Researcher: The target is the probable copper-transporting ATPase HMA5: MAAMGGSGSSHRLGRASLVGKYLEVLAKGKTSDAIAKLMNLTPDTAILLTLDSEGNVVGEEEIDSRLIQKNDVIKIIPSAKVASDGLVIWGQSHVNESMITGEARPVAKRKGDTVIGGTMNENGVACTRQL

The starting nanobody, numbered sequentially along its chain, is: QVQLQESGGGLVQAGGSLRLSCAASGSISNLAVMGWYRQAPGKLRELVAAITSSGSTDYADSVKGRFTISRDNAKNTVYLQMNSLKAEDTAVYYCNAARFTRDEDYDYWGQGTQVTVSS

Backbone model:
Amino acid sequence: MAAMGGSGSSHRLGRASLVGKYLEVLAKGKTSDAIAKLMNLTPDTAILLTLDSEGNVVGEEEIDSRLIQKNDVIKIIPSAKVASDGLVIWGQSHVNESMITGEARPVAKRKGDTVIGGTMNENGVACTRQL
Amino acid sequence: QVQLQESGGGLVQAGGSLRLSCAASGSISNLAVMGWYRQAPGKLRELVAAITSSGSTDYADSVKGRFTISRDNAKNTVYLQMNSLKAEDTAVYYCNAARFTRDEDYDYWGQGTQVTVSS
């Protein structure tokens, strides 16, 4: 008798969850070269926080980075590419800016600091207001 | 004005669990993000976990799988369930919250609660 640990996955049609799961699996099991390749093939996207007039988060969705507008609030999660220039308004992280500055040491970012589009967020979470 | 009050810290053996609570009070409408930071002696404060008012969560890699953040919007209270605690988790844990407006973005901090993990 063969016993298989089958996972009963449901097909919830959240567009972002399929892409996110694919990237997560590959990033966990891949060499640094393979991870760099996947990042180059992944469409540039951002996590938009939608706020109502009272400041409540009423939506969170992954959008094409070309749809980002000034003053949008973008959440940057671990290992995500910074989609566009922004001002950190909450949270804290370290960002790899070597593609811009040549400096290999990640740069600390906290409220009031600027993040640069095209750089790579490392282990933290931040919310940014787009410039 | 918003005040954040943490509770639930203490001394625990490695491998044990603690649950932190942080209640927000004052002139609150809604807080877009709430979370937990921690600071160990001689180290910089680091984000541990965050949760939005819509319930989306994010964690630092060092705690993923061991810690769970949750939020009760009706009570404006955020919780941090900490399981499988390690000596490296010893720190002062701070509750933090953010409110975003068109004019200005605000953050608020609790006073902190000590978590000590003995080995």

Modeller: All structures and effects on binding here are computed predictions, not measurements.

Researcher: The first candidate combines T52Y and S53R in CDR2 with F100D in CDR3. Binder Thr52 touches target Val57, Ser53 hydrogen-bonds to that valine's backbone, and binder Phe100 sits among target Leu51, Val73, Ile89, Trp90 and Cys127. True or false: predicted binding changes little from the start.

Modeller: False; it deteriorates sharply, with no reliable pose. Putting a charge in that hydrophobic patch is plausibly costly, but any of the mutations could contribute.

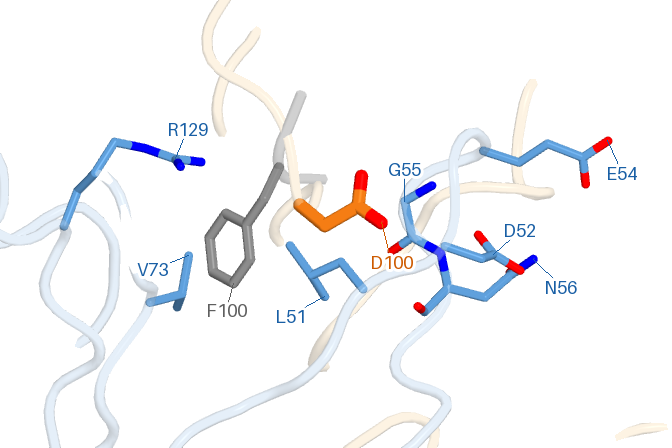
F100D, overlaid on the earlier pose, near target Leu51 and Val73 (old side chain gray, new orange, target residues blue). These views use one predicted model apiece and draw its polar contacts as dashes; the text goes by what most predictions agree on, which may be fewer bonds.

Researcher: Imagine the starting design with only T52G, removing the side chain that touches target Val57. How would affinity compare?

Modeller: Predicted affinity is lower, and the pose is uncertain. Glycine may sacrifice packing and loosen CDR2.

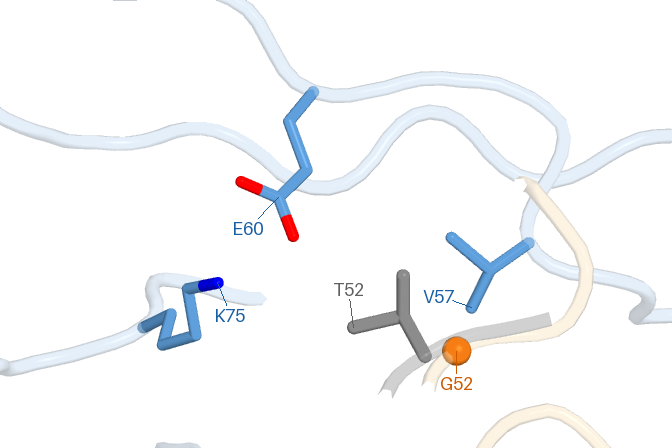
T52G with target Val57, Glu60 and Lys75.

Researcher: Binder Leu31, in CDR1, has no steady target contact. Does L31F bind more tightly or more loosely than the start?

Modeller: More tightly, by prediction, making this the best design so far. Phe31 only grazes target Asn56, and binder Asp58 now lies near the like-charged target Glu60, so the contacts don't explain the gain.

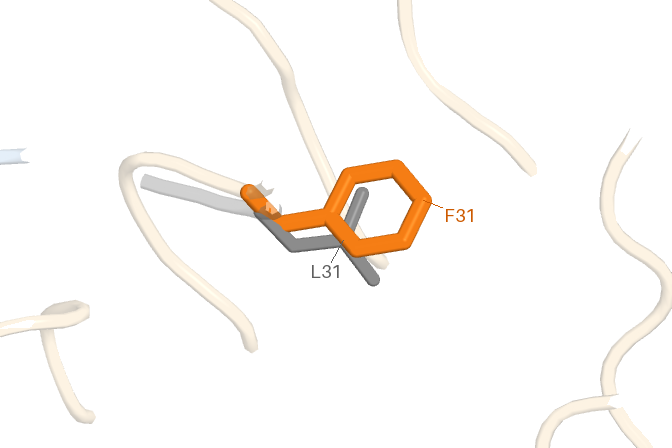
L31F on the binder.

Researcher: Keeping L31F, consider S56G in CDR2, where the serine hydrogen-bonds to target Glu60 and Lys75. True or false: binding hardly changes.

Modeller: False; predicted binding is far weaker, and no dependable pose emerges. Losing the hydroxyl and adding flexibility may both hurt.

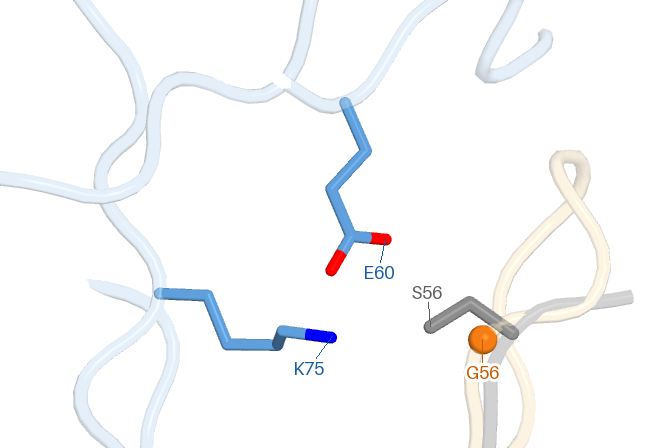
S56G, overlaid on the earlier pose, with target Glu60 and Lys75.

Researcher: Suppose the only mutation is S54F, at a CDR2 serine resting against target Val57. How does affinity compare with the best design so far?

Modeller: It is predicted to be lower. Phe54 lies along target Val57, Val58 and Gly59 and makes a backbone hydrogen bond with Val57, while binder Ser56 loses its bond to target Lys75. The ring may fit awkwardly despite the added contact.

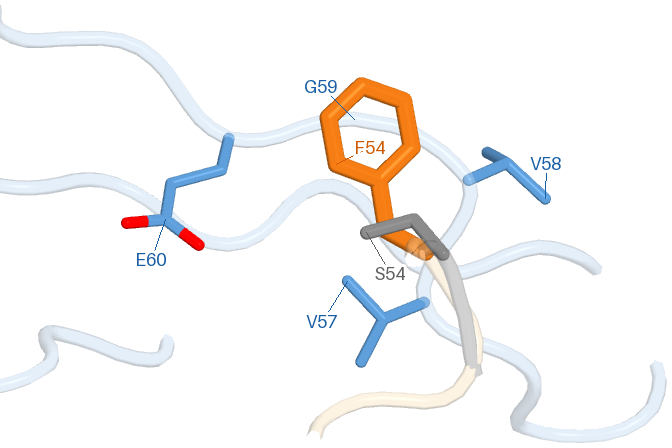
S54F with target Val57, Val58 and Gly59.

Researcher: Take S56A with the CDR3 mutations N96D and F100I. Binder Ser56 bonds to target Glu60 and Lys75, Asn96 bonds to target Trp90, and Phe100 fills the hydrophobic patch. Tighter or looser?

Modeller: Much looser in the prediction, without a trustworthy pose. Several contacts are at stake together, so no single mutation can be blamed.

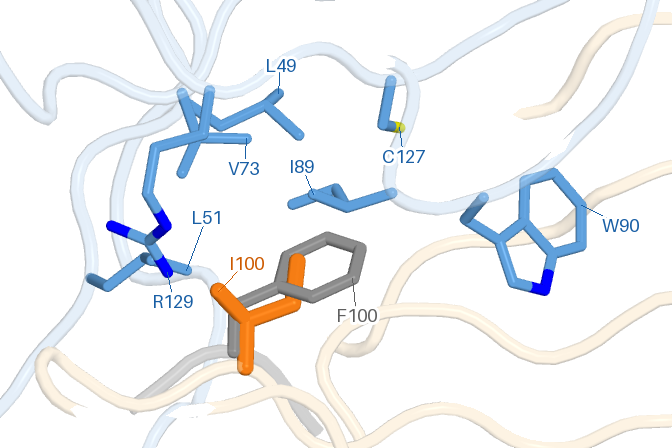
F100I, overlaid on the earlier pose, with target Val73, Ile89 and Trp90.

Researcher: True or false: S53I, replacing the serine that bonds to the backbone of target Val57, has little effect.

Modeller: False; modelled binding falls steeply and the pose is unresolved. Isoleucine's side chain cannot make that hydrogen bond, which probably matters.

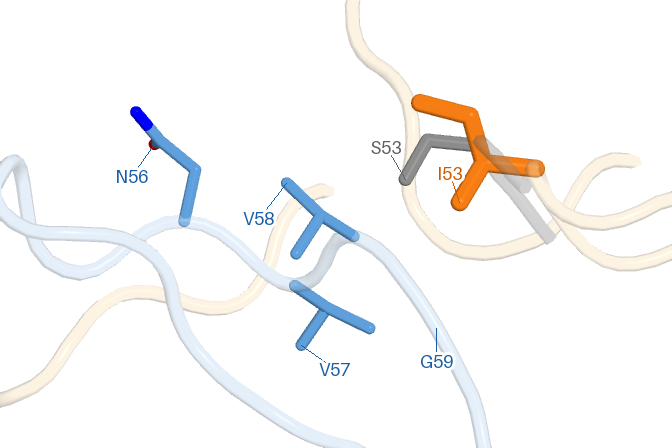
S53I with target Asn56 and Val57.

Researcher: Picture N96F alone, at the asparagine that hydrogen-bonds to target Trp90. What happens to affinity?

Modeller: It is expected to be far lower, with no convincing pose. Phenylalanine lacks the polar amide and may crowd the tryptophan.

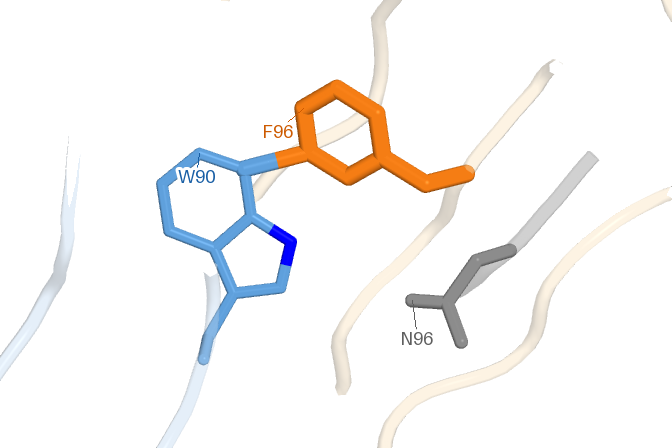
N96F with target Trp90.

Researcher: Binder Ala50, in CDR2, also touches target Trp90. Does A50M tighten or loosen binding?

Modeller: Neither; predicted binding is about the same, so alanine stays. Met50 reaches target Lys75 and Val125 as well as Trp90, while binder Ser56 loses its bond to Lys75. There seems to be room here, but little to gain.

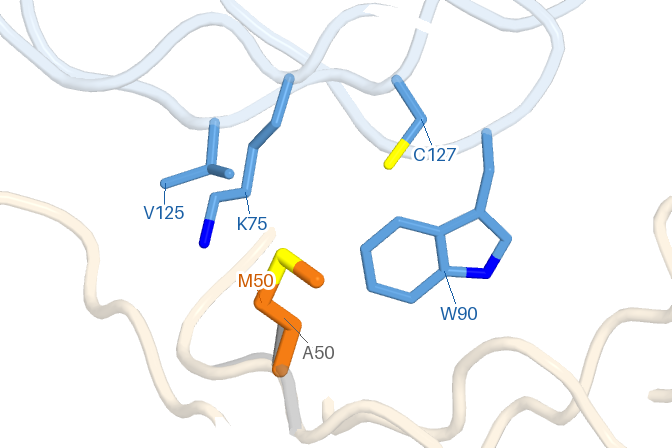
A50M with target Lys75, Trp90 and Val125.

Researcher: Now combine N30S and V33I in CDR1 with S54I. Binder Asn30 brushes target Glu54, Gly55 and Asn56, Val33 touches target Trp90, and Ser54 touches target Val57. True or false: binding stays much the same.

Modeller: False; predicted binding improves, and all three join L31F. Ser30 skims target Glu54 and Asn56, Ile33 still meets target Trp90, and Ile54 spans target Val57, Val58 and Gly59. Binder Ser56 loses its bond to target Lys75, and binder Asp58 is no longer close to target Glu60. Better packing or less repulsion may help, but the credit cannot be divided.

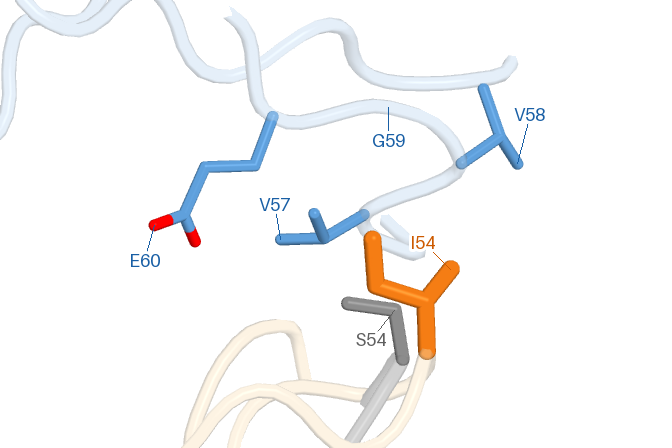
S54I with target Val57, Val58 and Gly59.

Researcher: Imagine adding S56Q to that design, where the serine still hydrogen-bonds to target Glu60. How would affinity compare?

Modeller: Computed affinity is lower. Gln56 touches Glu60 without the hydrogen bond, suggesting that serine's short reach suits this spot.

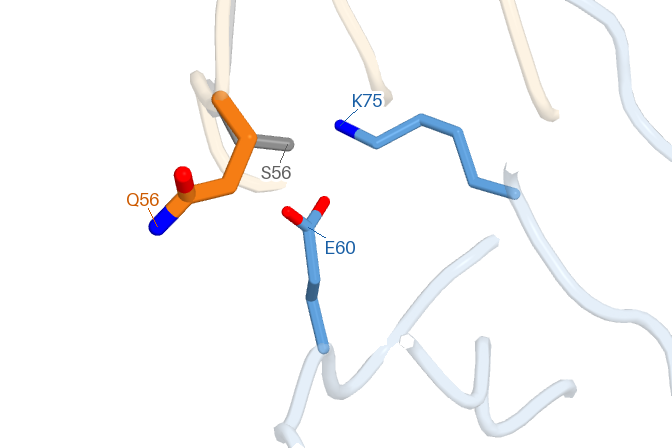
S56Q with target Glu60 and Lys75.

Researcher: Binder Asp107, in CDR3, forms a salt bridge with target Lys111. Is D107F tighter or looser than the best design so far?

Modeller: It is predicted to be far looser. Phe107 rests against target Ile89 and Lys111, but the salt bridge goes, as does binder Asp105's backbone hydrogen bond to Lys111. That lysine probably prefers an acidic neighbour.

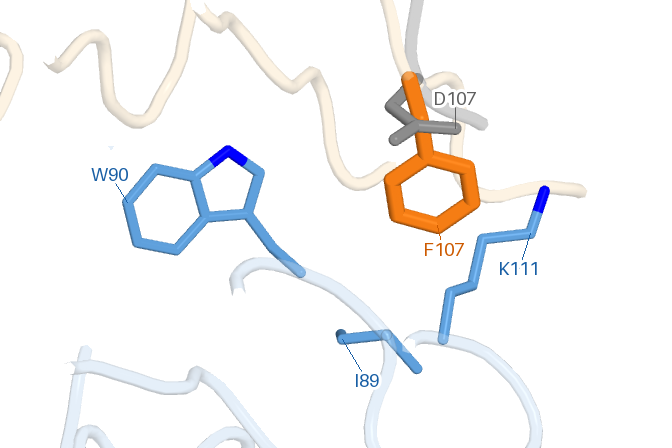
D107F with target Ile89, Trp90 and Lys111.

Researcher: True or false: D107E, at the same salt-bridging aspartate, makes little difference.

Modeller: False; modelled binding improves, and D107E is carried forward. Glu107 lies against target Trp90 and Lys111, though without the salt bridge. Its extra length may improve packing while keeping a negative charge nearby.

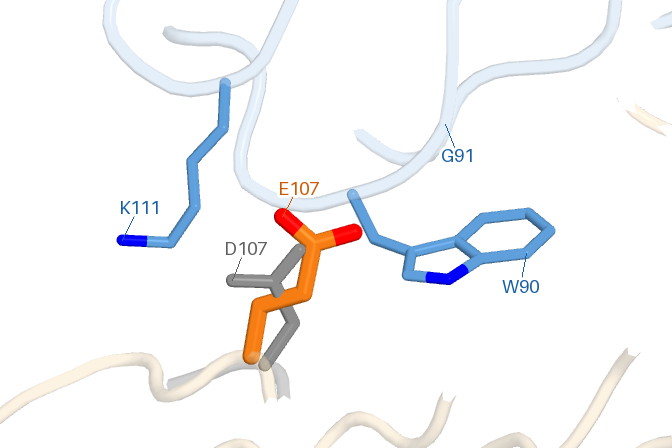
D107E with target Trp90, Gly91 and Lys111.

Researcher: In CDR3, binder Asp105 touches target Ile89, makes a backbone hydrogen bond to Lys111 and salt-bridges to Arg129. How would affinity change with D105N?

Modeller: It is predicted to drop. Asn105 keeps the first two contacts but only hydrogen-bonds to Arg129, so the charge likely matters. Binder Ser30 also loses a bond to target Glu54's backbone, and binder Glu107 its contact with target Lys111.

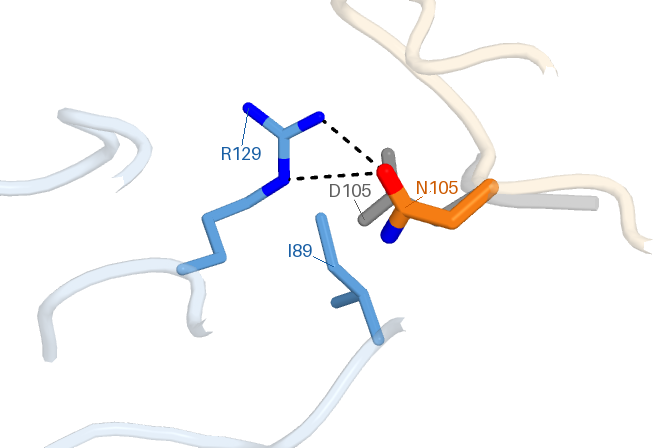
D105N with target Ile89 and Arg129.

Researcher: Consider S53D, F100I and D105K. Binder Ser53 meets target Asn56 and Val57, Phe100 occupies the hydrophobic patch, and Asp105 engages target Ile89, Lys111 and Arg129. Does this candidate bind more tightly or more loosely?

Modeller: Far more loosely, as modelled, and in a different pose. Asp53 pairs with target Arg66, Ile100 touches target Ile35 and Leu38, and Lys105 touches target Ile35 and pairs with Glu61. Together the mutations seem to disfavor the original site.

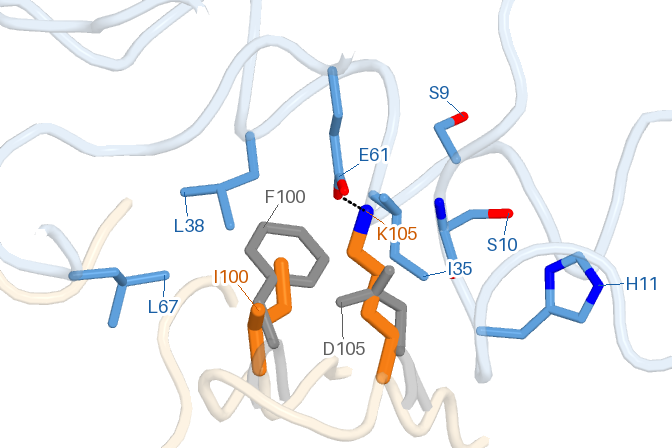
D105K and F100I, with the old binder overlaid on the new pose, near target Ile35, Leu38 and Glu61.

Researcher: Take F31L, I54Y and D105P. Binder Phe31 grazes target Gly55 and Asn56, Ile54 covers target Val57 to Gly59, and Asp105 holds target Ile89, Lys111 and Arg129. True or false: binding barely moves.

Modeller: False; predicted binding is much weaker. Leu31 brushes target Asn56, Tyr54 covers target Val57 to Glu60 with a backbone bond to Val57, and binder Phe100 also reaches that valine. Pro105 has no steady contact, a plausible cause, though this candidate doesn't isolate it.

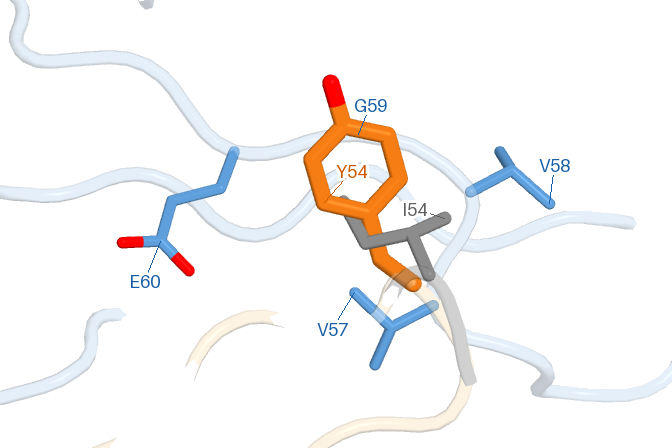
I54Y with target Val57, Val58, Gly59 and Glu60.

Researcher: Which design is best overall?

Modeller: The one carrying N30S, L31F, V33I, S54I and D107E, predicted to bind far better than the start, with a confidently modelled interface: QVQLQESGGGLVQAGGSLRLSCAASGSISSFAIMGWYRQAPGKLRELVAAITSIGSTDYADSVKGRFTISRDNAKNTVYLQMNSLKAEDTAVYYCNAARFTRDEDYEYWGQGTQVTVSS

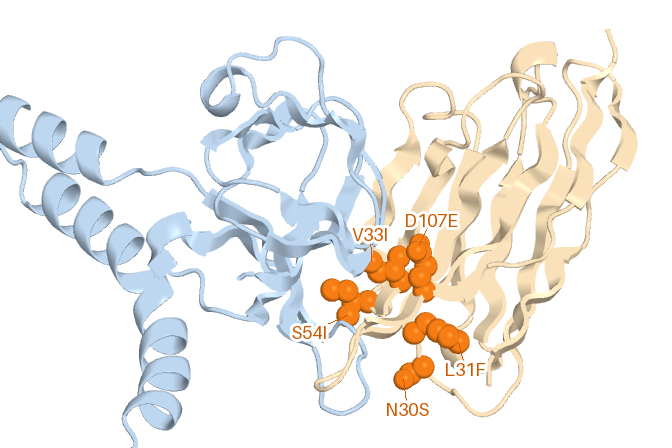
The final complex, with the target pale blue, the binder pale orange and the mutated side chains as orange spheres.

Researcher: What does this target want from a binder?

Modeller: The predictions favor hydrophobic packing around target Trp90, supplied by binder Ile33, Leu47, Ala50, Ala98 and Phe100, with a hydrogen bond from Asn96. In CDR2 they favor small hydroxyl-bearing residues: Thr52 and Ser53 against target Val57, and Ser56 against target Glu60. Isoleucine fits at binder position 54, though it appears only alongside other mutations. Acids suit the target's basic residues, with binder Asp58, Asp105 and Glu107 facing Lys75, Arg129 and Lys111 respectively.

On the binder, they disfavor glycine at 52 or 56, larger side chains at 53 or 56, phenylalanine at 54, 96 or 107, and losing the negative charge at 105. Replacing Phe100 also looks risky, although that evidence comes only from combined mutations.